Designing an antibody Fv against Pyrococcus abyssi QueD

The starting design is an antibody Fv that the model cannot place with confidence on its target, the putative 6-carboxy-5,6,7,8-tetrahydropterin synthase (QueD) of Pyrococcus abyssi. All structures and outcomes here are computed predictions, plausible but untested by experiment.

The target sequence is: MKRVVSIKRRIYWTKEFDSSHFLELEYESKCRRLHGHTYRVEVEIEGEPNEHGMIFDFNHLSELIKTLDHKVIVSEKWVRYEEGYVLIEKNDKLLKLPRSEVVVIDKPNVTAEYIAEWISERILENAGENVREIRVRVWEDPRSYAEITLTLKPQGS

The starting Fv is: VH: QVQLVESGGGVVQPGRSLRLSCTASGFTFSSYRMHWVRQAPAKGLEWVATISYDGSNKQYADSVKGRFTFSRDNSQDTLYLQLNSLRPEDTAVYYCAKVYYSGESYFDYWGQGTMVTVSS VL: AIRMTQSPSSFSASTGDRVTITCRASQGISSYVAWYQQKSGKAPKFLIYKASTLQSGVPSRFSGSGSGTDFTLTINSLQSEDFATYYCQQYYSYPLTFGQGTRVEIT

Co-folded model of the target and the binder:
Amino acid sequence: MKRVVSIKRRIYWTKEFDSSHFLELEYESKCRRLHGHTYRVEVEIEGEPNEHGMIFDFNHLSELIKTLDHKVIVSEKWVRYEEGYVLIEKNDKLLKLPRSEVVVIDKPNVTAEYIAEWISERILENAGENVREIRVRVWEDPRSYAEITLTLKPQGS
Amino acid sequence: QVQLVESGGGVVQPGRSLRLSCTASGFTFSSYRMHWVRQAPAKGLEWVATISYDGSNKQYADSVKGRFTFSRDNSQDTLYLQLNSLRPEDTAVYYCAKVYYSGESYFDYWGQGTMVTVSS
Amino acid sequence: AIRMTQSPSSFSASTGDRVTITCRASQGISSYVAWYQQKSGKAPKFLIYKASTLQSGVPSRFSGSGSGTDFTLTINSLQSEDFATYYCQQYYSYPLTFGQGTRVEIT
């Protein structure tokens, strides 16, 4: 180890999930219609092993993505809650879906950028002080992705 | 480190108004849906109102709808609950509460509450 | 609104005892149940979500179970600090509703 200057440790994880959404846009677009994607999420986390020898638990990532899979993803701005249902009103749409079939996110729209940001925030909420960087990539098709990188302050920020 | 501090309670006569505040710290306030829950003396818990992360979407319990108004100021990390046309049955400790995720409706942190007493 | 009915209203037990509190929903609510502990003069403390998932930092002597309409909170070895009132809450639909509470008294 005498020739080693420093050690940088990263983990990588990926999973696909199937979801439906629509976009709020002021102009005409097919994306204003309810439609689906097979998304692919890539997660990279840099840090030091914790007391259990892990930078971050892969099971948490798996459970997080399960919450999105086979769901309709909507903005909190568009919803009301009624007796076991989510009522979604936007762009002349009125949808009433069982609560278990909908994921409500705290973003103004449901773009790949905001989905990636939402995922990164859920990862951050479970990250210890041993984590220095969280990178999330969300592919909405095989050719395009959005990426969010969170760079974390050292201990106690 | 999450902290919620309610204020603005007091003793008032029926028909009067109060404005409750809740100051938040220790989390990114503007990313969370927030709630008010109340508890009458020696009684159980009653959900009162909810507000979306940006304040644009609100729902109220039937018992307070039309009389109470929930708002938030994300630049000051503060919630407000305007209590109008107060009735004796509104007498309670009022708690503000944080959800774990924006789309969830169970409360991982609560304030210590502020007492509202409505009596003649 | 979905009614949540807790039983018993109160319960006396000794340290080391197993305590079981039940909560019944007026309709099926899947597993959308949370449990809270409230000590006199204090705000409620969050214990369990999704009927059976313990919040981080909650002692393992607490457990939850159930699905549909019938739910239980169990304290396997009651400690002196567990004297409190316990509430179930459904978060399946609005309005959100709580059980009326169960007071656990230590003899």

Binder residues carry H: for the heavy chain or L: for the light chain, and residues without a prefix belong to the target. Numbering runs sequentially along each chain rather than following an antibody scheme. Each variant is made from, and compared with, the best design so far, called the template.

H:Ser105Trp, in CDR-H3, is predicted to strengthen binding greatly. The serine has no reliable contacts to compare, whereas the tryptophan lies against Tyr81 and Arg99. A broad indole ring suits both an aromatic neighbour and the long, flat-ended side chain of arginine, so it probably gives the loop an anchor. This variant becomes the template.

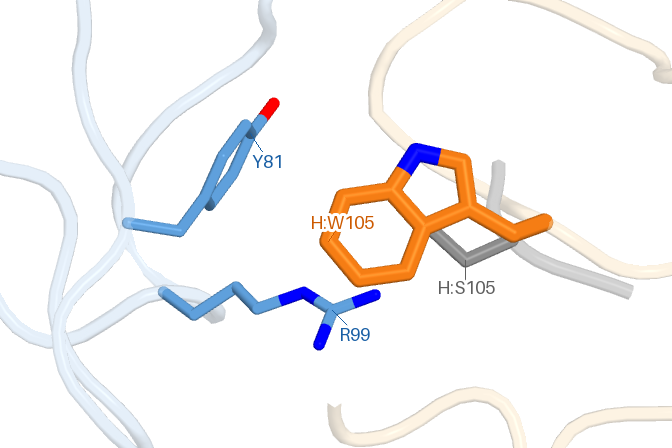
H:Ser105Trp is shown with the old side chain in gray, the new one in orange, and target residues Tyr81 and Arg99 in blue. Throughout, dashed lines are the polar contacts of just the one model drawn; the description keeps to bonds found in a majority of the models.

H:Phe27Tyr, in CDR-H1, is predicted to be tolerated, with no real change in binding. Phenylalanine only grazes Leu124 and Glu125, and tyrosine grazes Leu124 alone. Some contacts shift elsewhere, but the added hydroxyl finds no partner, and the template stays as it is.

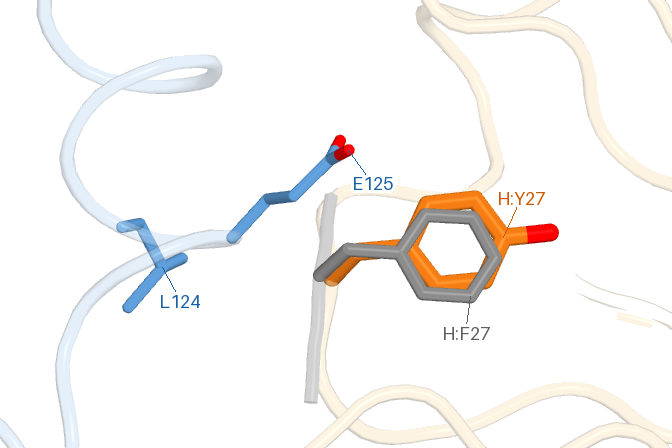
H:Phe27Tyr is shown with target residues Leu124 and Glu125.

With H:Thr50Tyr, in CDR-H2, the result is a predicted loss. Threonine makes no lasting contact with the target, and the much larger tyrosine merely brushes Tyr81. Meanwhile H:Thr28 loses its packing against Glu121, and H:Tyr32 its hydrogen bond to that residue's backbone. The ring may shift the fit while adding little of its own, and it is not kept.

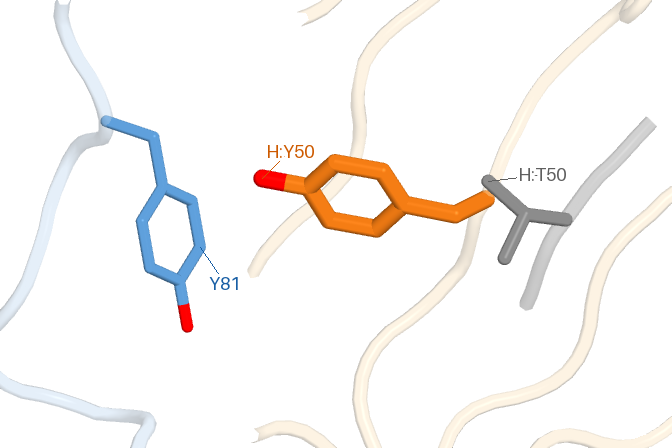
H:Thr50Tyr is shown with target residue Tyr81.

H:Gln59Tyr, further along CDR-H2, leaves predicted binding about the same. Neither side chain engages the target, and the contacts gained and lost elsewhere appear to balance. An aromatic ring seems to offer little without a surface to rest on, and the glutamine remains.

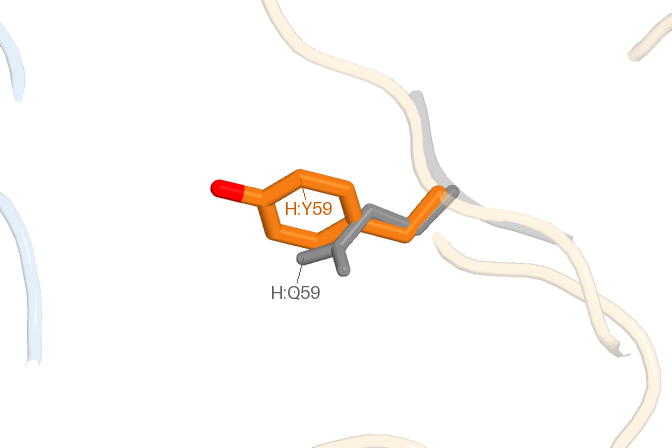
H:Gln59Tyr is shown with no target residue near enough to draw.

The CDR-H3 pair H:Tyr100Trp/H:Gly103Asn gives a slight predicted gain. The old tyrosine rests against Arg122 and Glu125. Tryptophan keeps the packing and the backbone hydrogen bond with Arg122, but exchanges Glu125 for Leu64, Thr67 and Trp118, a more hydrophobic patch of helix that suits a larger ring.

At H:103, glycine offers only a hydrogen bond from its backbone to Arg99. Asparagine retains it, fits against Tyr81 and Val104, and hydrogen bonds to the backbone of Val102 and Val104, as an amide readily can beside an exposed strand. Neither replacement can be credited alone, and both enter the template.

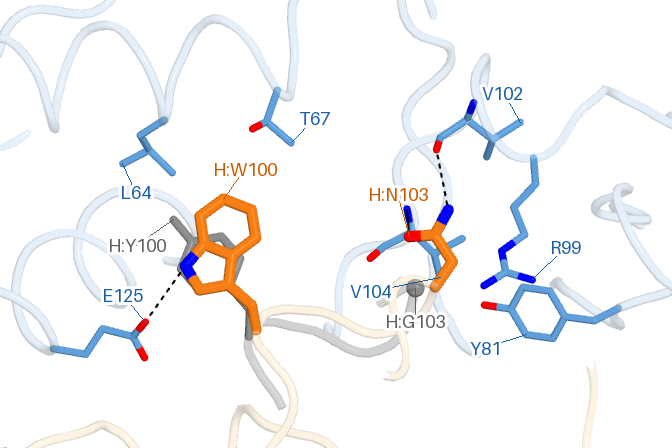
H:Tyr100Trp/H:Gly103Asn is shown with target residues Leu64, Thr67, Tyr81, Arg99, Val102, Val104 and Glu125.

H:Gly55Ala/H:Asn57Lys/L:Gln27Lys is predicted to be neutral. Position H:55 stays off the target. Where H:Asn57 hardly reaches Glu76, lysine lies against it, forms a salt bridge with it, and hydrogen bonds to the backbone of Glu76 and Val79. L:Lys27 likewise turns a glancing contact with Glu83 into a salt bridge. However, H:Tyr53 and H:Ser56 lose contacts with Lys77, and H:Tyr101 with Val103. These losses may cancel the new charge pairs, which are often worth little when exposed to water. The template is unchanged.

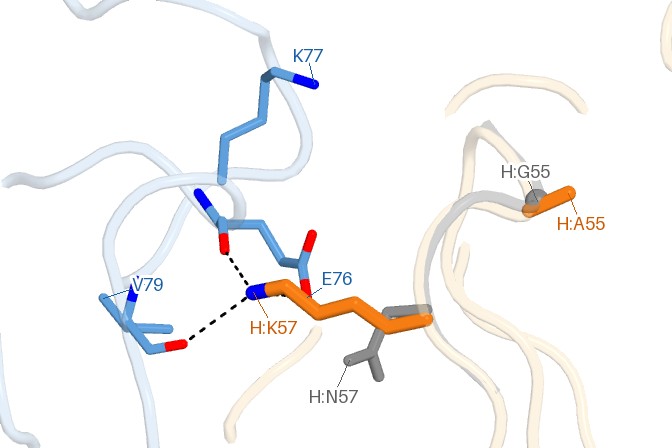
H:Gly55Ala/H:Asn57Lys is shown with target residues Glu76, Lys77 and Val79.

H:Lys58Thr/H:Trp100Tyr/H:Asn103Gly is predicted to be severely damaging and is set aside. The restored tyrosine only skims Glu125 and Asn126, glycine gives up the bonds to the strand, and H:Ser31 loses its hydrogen bonds to Lys107 and Glu121. The two reversions alone would recreate the previous template at a slight cost, so the size of the loss points to H:Lys58Thr. Neither residue at H:58 holds a contact with the target, so any effect is presumably indirect.

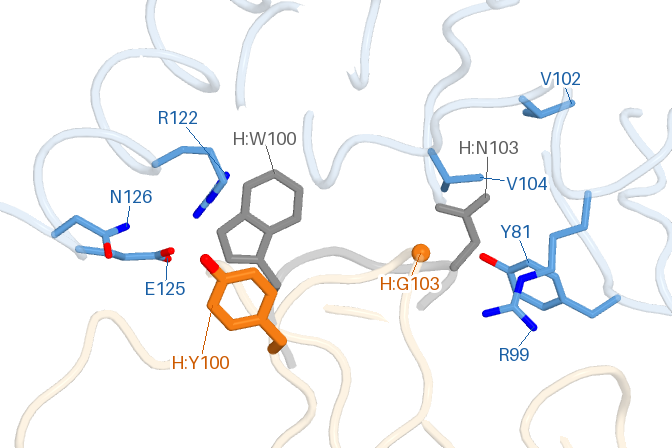
H:Trp100Tyr/H:Asn103Gly is shown with target residues Tyr81, Arg99, Val102, Val104, Arg122, Glu125 and Asn126.

H:Trp100Tyr/H:Asn103Gly/H:Tyr106Ala is predicted to weaken binding. H:Tyr100 leaves the hydrophobic patch to rest on Arg122 and Glu125, and H:Gly103 makes only faint contacts, without even its bond to Arg99. Neither tyrosine nor alanine at H:106 engages the target, though the ring may help support CDR-H3 from within the antibody. The template stands.

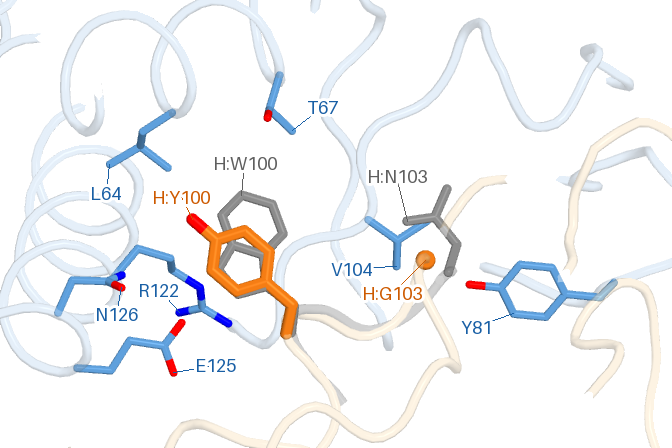
H:Trp100Tyr/H:Asn103Gly is shown with target residues Leu64, Thr67, Tyr81, Val104, Arg122, Glu125 and Asn126.

For H:Tyr32Phe/H:Trp100Tyr/H:Asn103Gly, the outcome is a predicted loss. The reversions again give up the hydrophobic patch and the strand bonds. In CDR-H1, H:Tyr32 lies against Arg122 and Glu125 and hydrogen bonds to Glu125 and the backbone of Glu121. Phenylalanine still covers this helix, at Glu121 and Arg122, but makes neither bond. This suggests that the hydroxyl is useful, although the reversions share the cost. None of the three is kept.

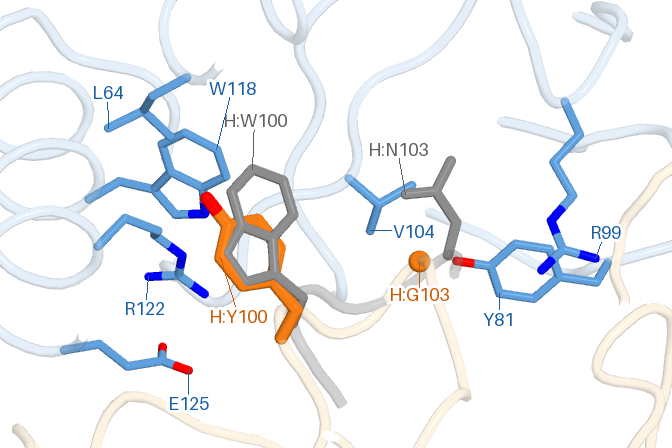
H:Trp100Tyr/H:Asn103Gly is shown with target residues Leu64, Tyr81, Arg99, Val104, Trp118, Arg122 and Glu125.

H:Ser31Asp/H:Trp100Tyr/H:Asn103Gly is predicted to weaken binding sharply and is not carried forward. H:Ser31 hydrogen bonds to both Lys107 and Glu121, since a hydroxyl can accept from one and donate to the other. Aspartate forms a salt bridge with Lys107 but presses its negative charge against Glu121. The reverted positions keep only packing with Arg122 and the backbone bond to Arg99. Repulsion from Glu121 plausibly explains why the loss far exceeds that expected from the reversions.

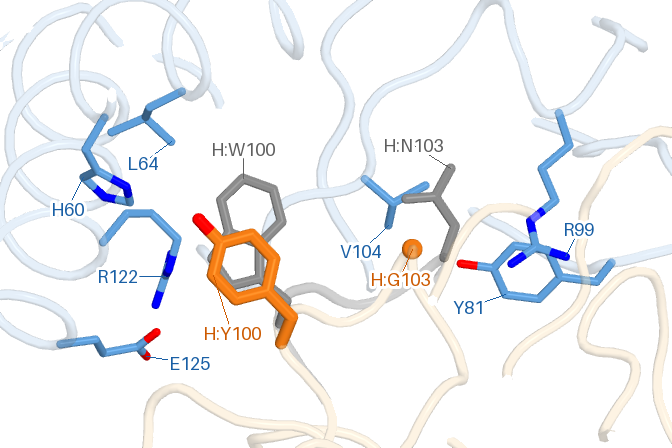
H:Trp100Tyr/H:Asn103Gly is shown with target residues His60, Leu64, Tyr81, Arg99, Val104, Arg122 and Glu125.

H:Thr28Val/H:Asn57Lys/H:Val99Ile is predicted to be slightly advantageous. Valine sits against Glu121 just as the similarly shaped threonine does, and H:99 has no stable target contact in either form. H:Lys57 again replaces a marginal contact with packing and a salt bridge at Glu76, plus bonds to the backbone of Glu76 and Val79. This time the Lys77 contacts are not lost, although L:Tyr92 gives up a bond to the Gly84 backbone. The lysine is the most visible change, but it also appeared in a neutral variant, so the credit stays with the group. All three join the template.

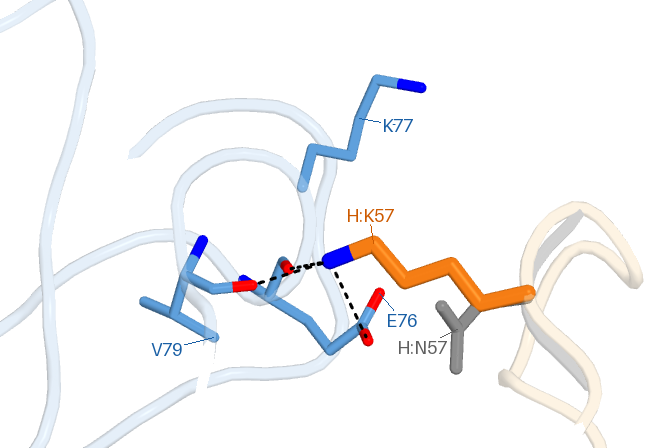
H:Asn57Lys is shown with target residues Glu76, Lys77 and Val79.

H:Val28Thr/H:Ile99Val/L:Ser31Asp brings a slight predicted loss. Threonine still rests on Glu121, the other two positions stay off the target, and H:Lys57 even adds packing with Lys77. The contacts do not explain the result, but it fits the view that the lysine may not be the whole source of the preceding gain. The template is retained.

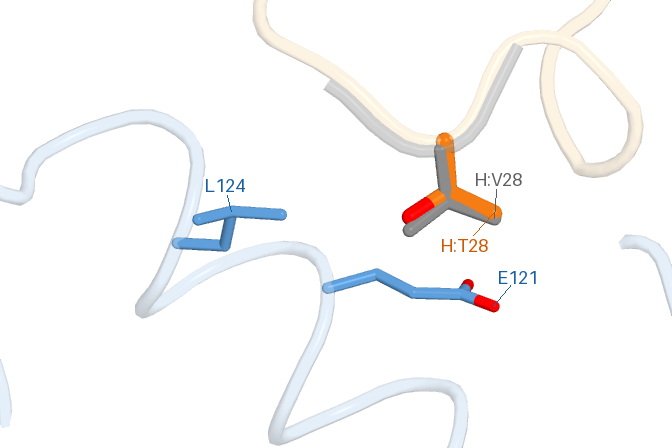
H:Val28Thr is shown with target residues Glu121 and Leu124.

The single replacement H:Val28Tyr is predicted to be damaging. Tyrosine meets Glu121, as valine and threonine do, so that contact does not distinguish them. Further away, some backbone-directed hydrogen bonds appear, but H:Trp100 loses its packing with Thr67 and its bond to Arg122. The bulky ring may nudge the Fv enough to loosen this part of CDR-H3. Valine stays.

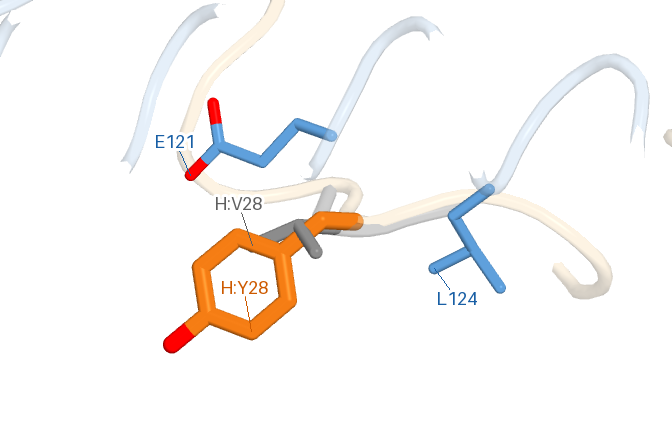
H:Val28Tyr is shown with target residues Glu121 and Leu124.

H:Lys57His/H:Ser102His is predicted to weaken binding. H:Ser102 touches Val104 and hydrogen bonds to Asp106 and, through its backbone, to Tyr81. Histidine there lies against all three and Glu76, and also bonds to Tyr81 and Asp106. At H:57, however, the shorter and mostly uncharged histidine loses everything lysine makes with Glu76 and Val79. That loss may outweigh the added contacts, though crowding at H:102 cannot be excluded. Neither replacement is adopted.

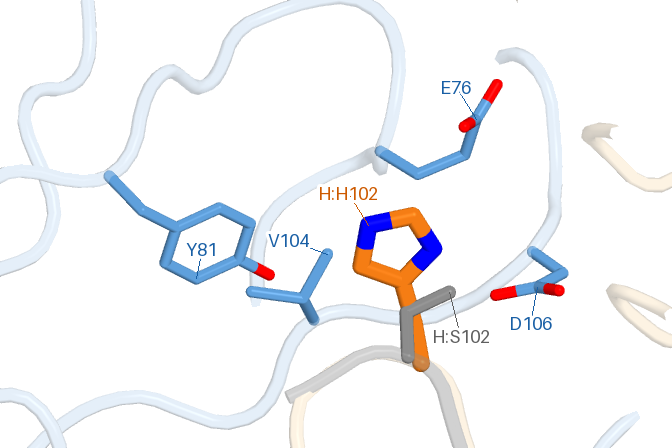
H:Ser102His is shown with target residues Glu76, Tyr81, Val104 and Asp106.

The best design overall carries H:Thr28Val/H:Asn57Lys/H:Val99Ile/H:Tyr100Trp/H:Gly103Asn/H:Ser105Trp, with the light chain unchanged. It is predicted to bind far better than the start, and its interface is modelled with confidence.

Its sequence is: VH: QVQLVESGGGVVQPGRSLRLSCTASGFVFSSYRMHWVRQAPAKGLEWVATISYDGSKKQYADSVKGRFTFSRDNSQDTLYLQLNSLRPEDTAVYYCAKIWYSNEWYFDYWGQGTMVTVSS VL: AIRMTQSPSSFSASTGDRVTITCRASQGISSYVAWYQQKSGKAPKFLIYKASTLQSGVPSRFSGSGSGTDFTLTINSLQSEDFATYYCQQYYSYPLTFGQGTRVEIT

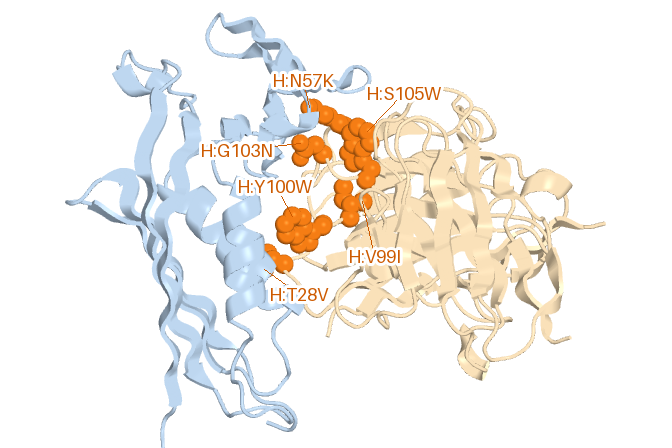
The whole final complex is shown with the target in pale blue, the binder in pale orange, and the side chains that differ from the start as orange spheres.

Against this target, the predictions favor an interface centred on CDR-H3. The clearest preference is for tryptophan at H:105, against Tyr81 and Arg99. A smaller, joint benefit comes from tryptophan at H:100, reaching Leu64, Thr67 and Arg122, and asparagine at H:103, bonding to the strand backbone at Val102. Between them, H:Tyr101 covers Thr67, Val103 and Trp118, and H:Ser102 bonds to Asp106. The light chain surrounds Arg99 with L:Tyr32, L:Tyr91 and L:Tyr92.

Around this centre, the predictions favor side chains matched to a surface of mixed charge: a hydroxyl at H:31 between Lys107 and Glu121, tyrosine at H:32 and lysine at H:98 beside Glu125, and a compact residue such as valine at H:28. H:Arg33 and H:Lys57 pair with Glu76, and H:Asp54 with Lys77, although an added salt bridge does not guarantee a predicted gain. The predictions disfavor bulky rings at H:28 and H:50 and negative charge at H:31. They also argue for care in replacing H:Lys58 or H:Tyr106, which seem to matter without making steady contact with the target.